# Tuning a minibinder against an Rrf2 family regulator

The target is an Rrf2 family transcriptional regulator from Clostridia.

Target sequence: MFRISTKGSYGLRAVLDIAKNSRGKPVPLKDIAERQEISEGYLEQLLTVLRRAGIVKSIRGQSGGFILAKKPQDISVGEIIRVLEGPIAPMDCVEDGTYPSCDNINQCVLRLVWLRLKERIEEAVDTITIEDLCSEAGQKQQGKKDQ

Starting binder: GKDPVEEVERLIRRFKYFLRELIRLFKMLGGYEEFKEELRDIVDELFEFFMEILRRLLGPDSPEMRRFERKLREIMREFEEAIR

The two are predicted to dock like this:
């Protein structure tokens, strides 16, 4: 069942931090934790999950840290949500891989409504990328000056 | 057997819960404007579907239909204020 928690919020903030601060070099975990005000232990757990999912990479050594595993335009919000929060489904009966039988017409109609909603939310979050969110932050800071 | 009023009440509670999660998602994205517009379209479409279901279950002119329509419209106002 669809839920947004601190996992999703902090994980997204970590990925955005890496995207904004990488400049071709790994971003140290300690720097991310300090900027985002996330405990190092919790951030390490989130980054481990994101690394296993192929969203970030860890680089070892003195100049080590984290980088994005792919370009910011190739990382969607939906992908991050699914990795950190689980399926994007308003009801259990429309989760991916579910093949329920409908016992009555009203349950079938309700399932179709929830399925439509799932599809719409997935389309929205799957088209928003890390690059989009990075550009939006820059546009907000400069939007009043662009007349 | 299942009472249509109880089924509608469960539907409305689930709808309200889901809108709260969408608000959290919107805020997680920093209030990203293009997502705000998508959310409005999605929630408006869902509202129309729920109204049609209510009309079929309760009848278009029943006191129960008017009560639940008011509930849904209040939920919609709260959603709009939360993503403003």
């Amino acid at each position: 069942m669809f839920r947004i928690s601190t996992k999703g919020s902090y994980g997204l903030r970590a990925v955005l931090d890496i995207a904004k601060n990488s400049r071709g070099k790994p971003v140290p975990l300690k720097d991310i934790a300090e900027r985002q005000e996330i405990s190092e232990g919790y951030l390490e757990q989130l980054l481990t999950v994101l690394r296993r999912a192929g969203i970030v990479k860890s680089i070892r050594g003195q100049s080590g840290g984290f980088i994005l595993a792919k370009k910011p335009q190739d990382i969607s919000v939906g992908e991050i949500i699914r990795v950190l929060e689980g399926p994007i489904a308003p009801m259990d009966c429309v989760e991916d891989g579910t093949y329920p039988s409908c016992d009555n017409i009203n349950q079938c109609v309700l399932r179709l409504v929830w399925l439509r909603l799932k599809e719409r939310i997935e389309e929205a979050v799957d088209t928003i990328t890390i690059e989009d969110l990075c550009s939006e932050a820059g546009q907000k800071q400069q939007g009043k000056k662009d007349q | 057997g299942k009472d249509p009023v109880e089924e509608v009440e469960r539907l409305i509670r689930r709808f309200k819960y889901f809108l709260r999660e969408l608000i959290r998602l919107f805020k997680m994205l920093g209030g990203y404007e293009e997502f705000k517009e998508e959310l409005r379209d999605i929630v408006d479409e869902l509202f129309e579907f729920f109204m049609e279901i209510l009309r079929r279950l309760l009848g278009p002119d029943s006191p129960e239909m008017r009560r639940f329509e008011r509930k849904l419209r209040e939920i919609m106002r709260e959603f709009e204020e939360a993503i403003r």

All structures and binding outcomes here are predictions, with no experimental measurements behind them.

## The hydrophobic core and its rim

Trial 1, L25→F + F50→L, scores far below the starting design. On binder helix 1, F25 keeps leucine's contacts with target I4 and I81 and adds F2, V77 and V125. On helix 2, the smaller L50 lets go of target V113 and W114. Either crowding at 25 or the missing ring at 50 could be responsible.

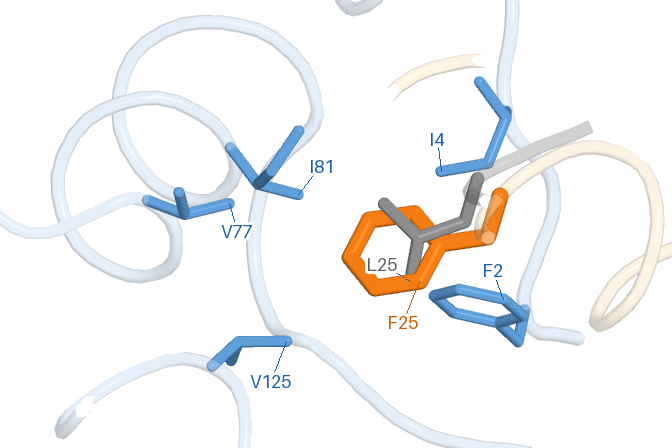
L25→F, with the old side chain gray, the new one orange, and target F2, I4, V77, I81 and V125 blue. In every panel, a dashed line is a polar contact in that particular model; the text follows the consensus of the predictions, so the two can differ.

Trial 2, E38→R + E45→T, leaves predicted affinity about the same and is not kept. These helix 2 glutamates give up their salt bridges to target R116 and R120, while R38 gains a hydrogen bond to target T127. The bridges may be dispensable, or the new bond may offset their loss.

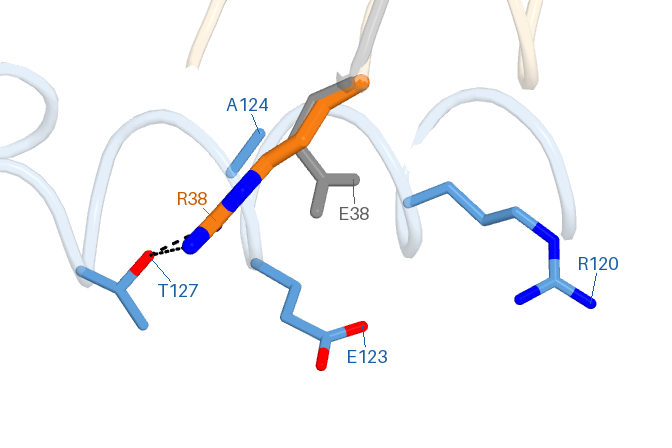
E38→R beside target R120, E123, A124 and T127.

In trial 3, F18→L + E45→G is strongly disfavored by the calculation. On helix 1, L18 keeps target P90 and gains W114, but loses F2, L117 and I121. G45 drops the salt bridges, a loss tolerated in trial 2, so altered packing or glycine's tendency to loosen helices seems a likelier cause.

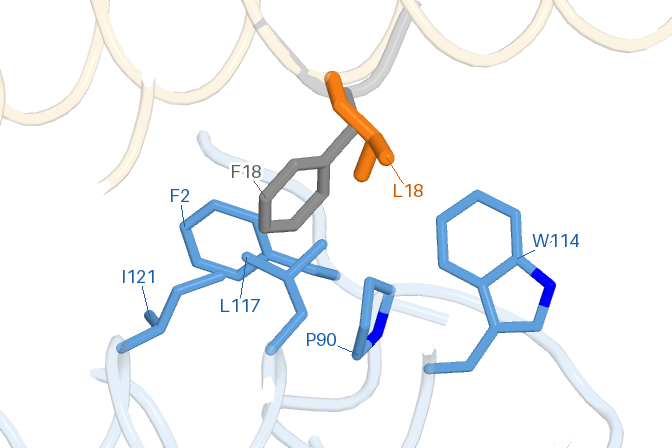
F18→L among target F2, P90, W114, L117 and I121.

Trial 4, Y32→F + F35→Y, is predicted to impair binding. In the binder's loop, F32 lacks the hydroxyl and loses target I128 and D132. On helix 2, Y35 acquires a hydroxyl and loses target A124 and V125, a nonpolar patch that may suit a plain ring better.

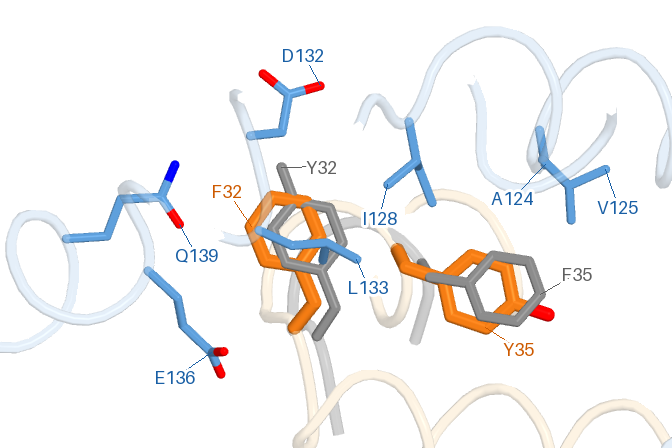
Y32→F + F35→Y near target A124, V125, I128, D132, L133 and E136.

With L22→D + M28→F in trial 5, predicted affinity is far lower. In the starting helix 1, L22 rests against target I121, and M28 against target G8, S9, L12 and I81. The variant cannot be placed reliably, so its contacts are unknown. Burying a charge or replacing flexible methionine with a rigid ring could each be costly.

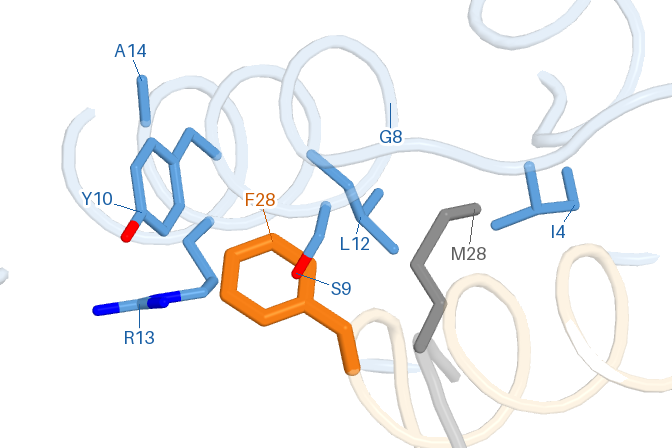
M28→F, laid onto the earlier design's pose, near target I4, G8, S9 and L12.

Trial 6, F18→I + M65→T, scores above the starting design. I18 retains target P90 and L117 while releasing F2 and I121, and binder L22 now reaches target F2. T65, on helix 3, has no lasting target contact, just like the methionine. Repacking around 18 may help, but neither substitution is tested alone. Both carry forward in the best design so far.

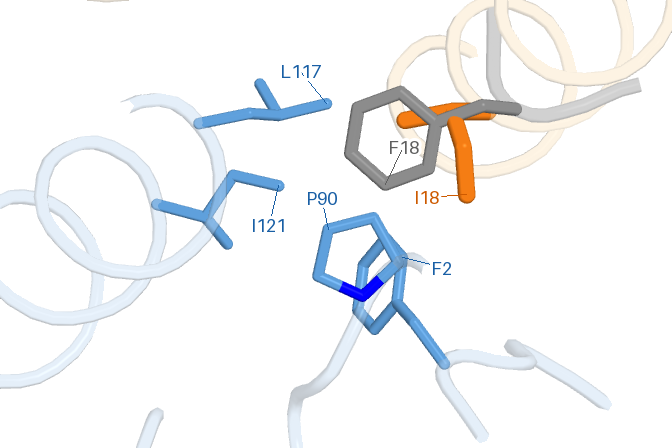
F18→I among target F2, P90, L117 and I121.

## Helix 1 and the target's N-terminus

Trial 7, R14→M + E45→L, scores far below the best design so far. On helix 1, M14 keeps target M91 and W114 but loses M1. L45 still leans on target R116, yet cannot form salt bridges with it or R120. Both charged side chains become hydrophobic, which may suit these sites poorly.

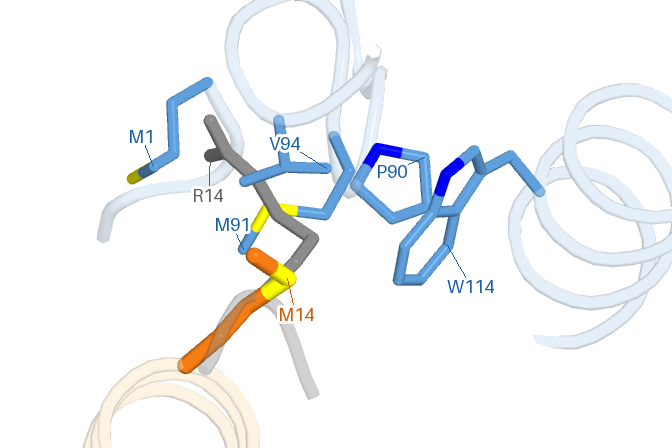
R14→M beside target M1, P90, M91 and W114.

Trial 8, R14→S + L22→D, is predicted to impair binding greatly. The binder adopts a different pose: S14 meets target R120 instead of M1, M91 and W114, while D22 leaves target F2 and I121 for V113 and a salt bridge with R116. That bridge apparently cannot repay the lost packing.

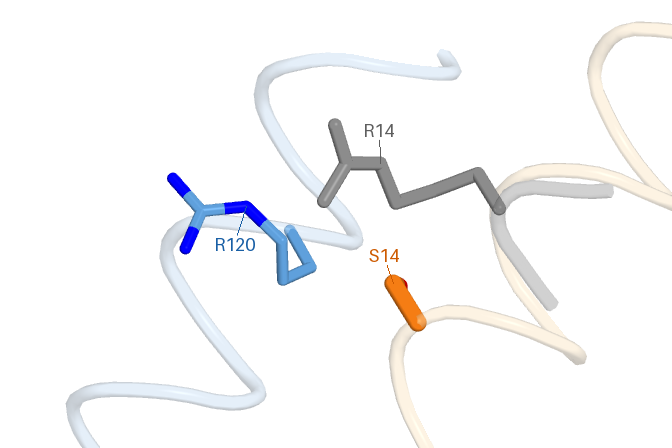
R14→S near target R120, with the old binder laid onto the new pose.

In trial 9, E21→Q + L57→I is favored by the calculation. Q21 on helix 1 preserves glutamate's contacts with target F2 and R3 and its hydrogen bond to the backbone of target I4, which binder R24 now also bonds. I57 on helix 2 loses target N106. The added bond may help, though the contacts do not settle the cause. Both substitutions join the best design so far.

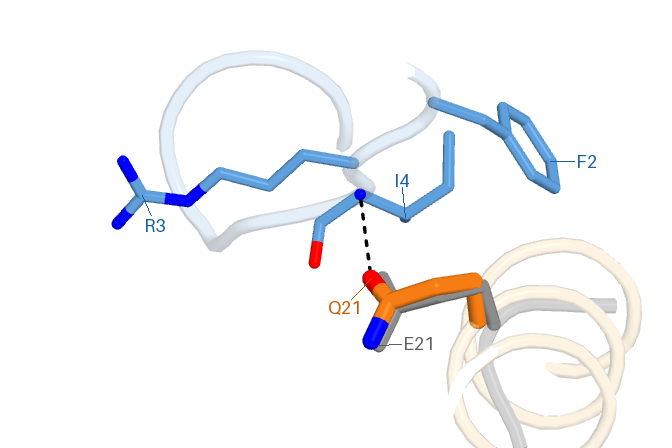
E21→Q beside target F2, R3 and I4.

Trial 10, R14→F + L46→V, lowers predicted affinity. F14 touches target M1, M91 and W114, as arginine does, but its ring cannot supply the hydrogen bond to the backbone of target P90. On helix 2, V46 still meets target L117, while binder F50 loses target W114. The missing bond or looser packing could explain the drop.

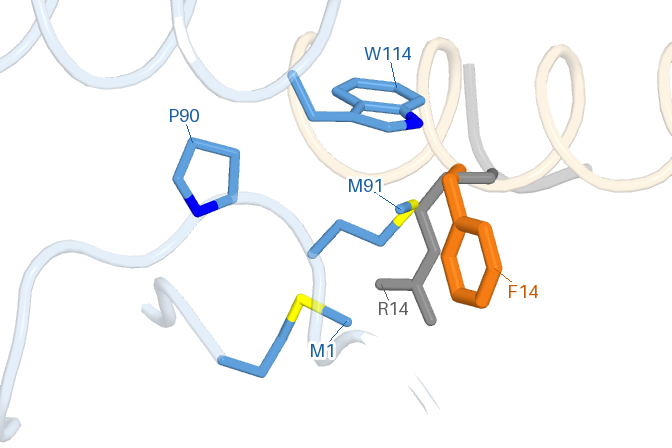
R14→F among target M1, P90, M91 and W114.

Trial 11, L11→Q + Q21→R, is heavily disfavored by the calculation. On helix 1, Q11 keeps target L110 and gains a hydrogen bond to W114. R21 holds only target F2, losing R3 and the backbone bond to I4. Repulsion from target R3 is plausible, as is a penalty for placing polar Q11 against hydrophobic residues.

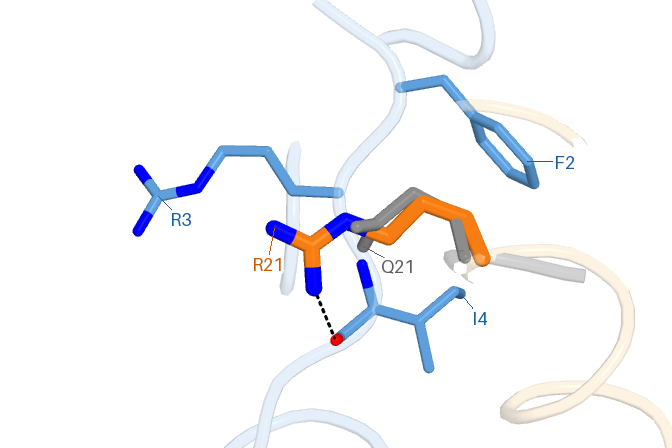
Q21→R beside target F2, R3 and I4.

## The loop and the neighboring hydrophobic surface

Trial 12, Y32→R + F50→Y, scores below the best design so far. R32 forms a salt bridge with target E136 but loses L133, and Y50 keeps target W114 but loses V113. Each trades hydrophobic contact for polarity, seemingly a poor exchange here.

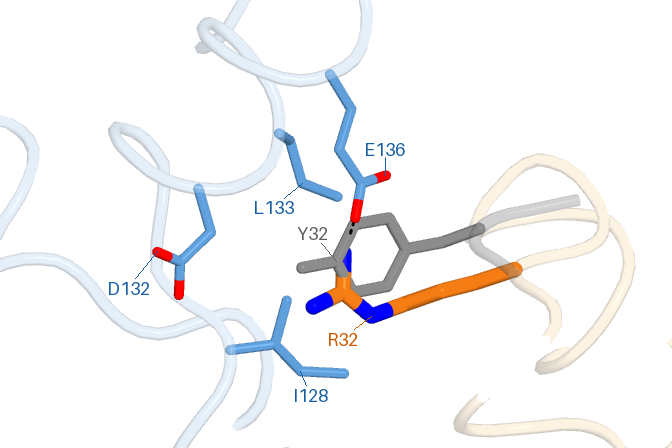
Y32→R near target I128, D132, L133 and E136.

Trial 13, L25→I + L29→I, scores about level with the best design so far and is set aside. Near the end of helix 1, I25 adds target F2, and I29 adds target L12 and L133, while binder Q21 loses target R3. These similar side chains seem tolerated, but touching more residues need not raise predicted affinity.

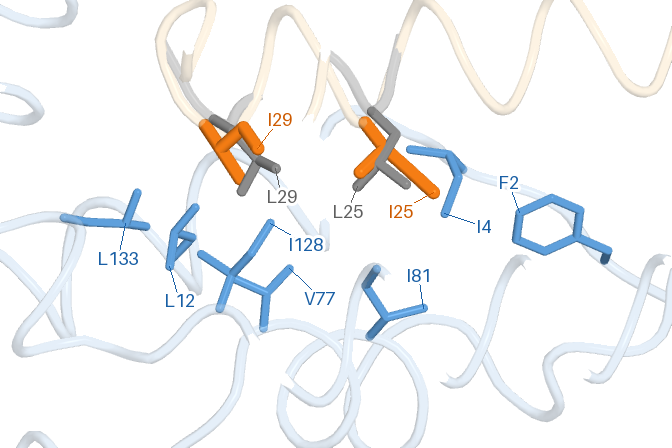
L25→I + L29→I among target F2, I4, L12, V77, I81 and L133.

For trial 14, L22→M + L29→M, predicted affinity is lower. M22 loses target I121 and only grazes F2, whereas M29 keeps target V77 and adds I128. Weaker packing at 22 is a likely cause, although fixing flexible methionines in place may also carry a cost.

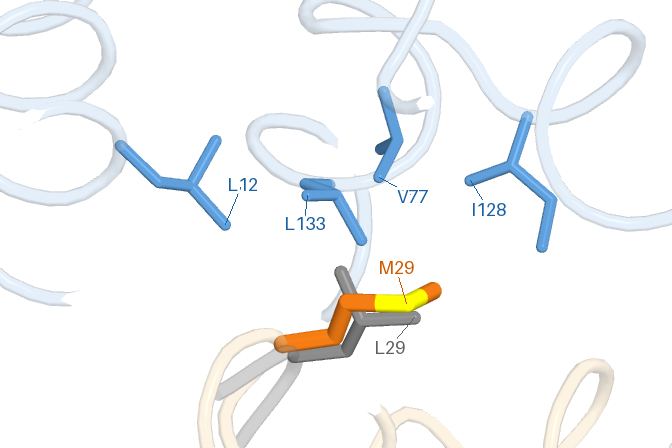
L29→M near target L12, V77, I128 and L133.

Trial 15, L25→K + F50→M, is predicted to impair binding severely. Beforehand, L25 sits against target I4, I81 and V125, and F50 against target V113 and W114. The calculation finds no dependable arrangement for the variant. Lysine would bring a charge into a nonpolar patch, and methionine may be a poor stand-in for the ring.

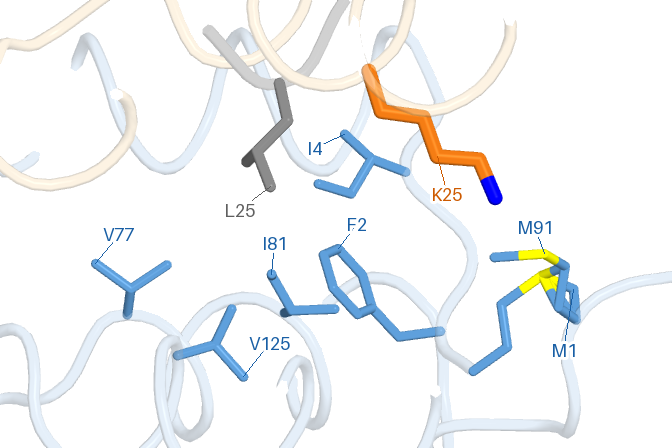
L25→K with target F2, I4, V77, I81 and V125.

## Helix 2 and the target's arginines

Trial 16, I18→F + I42→Y, scores far below the best design so far. F18 regains target F2 and I121, and Y42 adds target L117 to its contact with R120. However, binder R14 loses target M1, and binder Y17 and L22 lose their respective hydrogen bond and packing with target F2. The bulky rings may displace their neighbors.

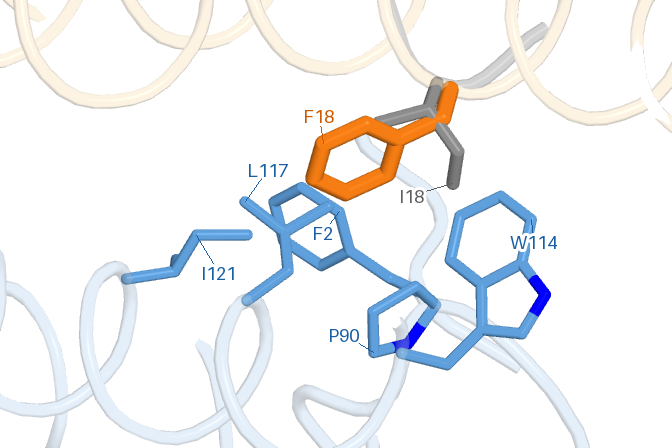
I18→F among target F2, P90, W114, L117 and I121.

Trial 17, E38→T + F49→N, is predicted to improve binding, and both substitutions are kept. T38 gives up the salt bridge to target R120 and only brushes it and A124. N49, also on helix 2, keeps target V113 but loses R116. These losses do not explain the gain, though new contacts from binder I18 to target W114 and binder I53 to target V113 suggest a subtle resettling.

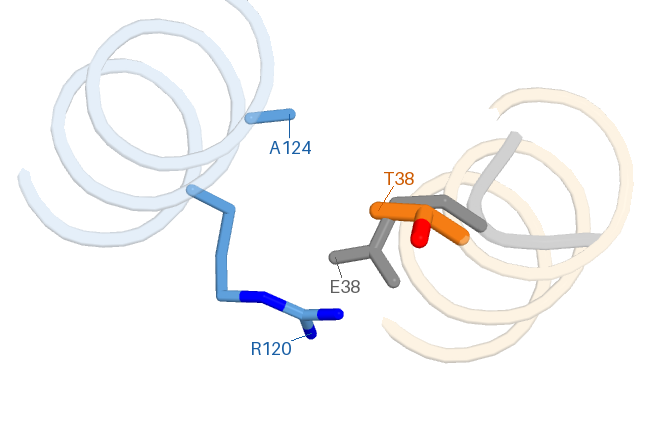
E38→T beside target R120 and A124.

## The whole interface

The overall best design carries F18→I + E21→Q + E38→T + F49→N + L57→I + M65→T. It scores far above the start, and its interface is predicted with confidence.

Final binder: GKDPVEEVERLIRRFKYILRQLIRLFKMLGGYEEFKETLRDIVDELFENFMEILRRILGPDSPETRRFERKLREIMREFEEAIR

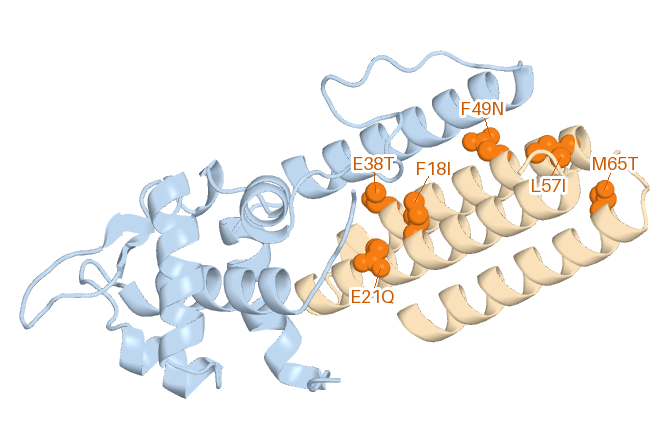
The final complex, with the target pale blue, the binder pale orange, and side chains that differ from the start as orange spheres.

Because substitutions come in pairs, preferences at single positions remain inferences. The predictions favor an aliphatic face on helix 1: I18 against target P90, W114 and L117, L22 against target F2 and I121, and leucine or isoleucine at 25 and 29, with M28 retained beside target G8 and S9. They also favor keeping the aromatic Y32 and F35 around target I128, and F50 on target V113 and W114.

Near the target's N-terminus, the calculation prefers polar side chains: arginine at 14, glutamine at 21, and the retained Y17 and R24, which hydrogen-bond to the target's backbone. Small polar residues suit 38 and 49 together, and salt bridges to target R116 and R120 appear negotiable.

The predictions argue against charges at 22 or 25, replacing R14, L22, Y32 or F50, and the tested pairs that put arginine at 21, glycine at 45, or bulky rings at 25, 28 or 42.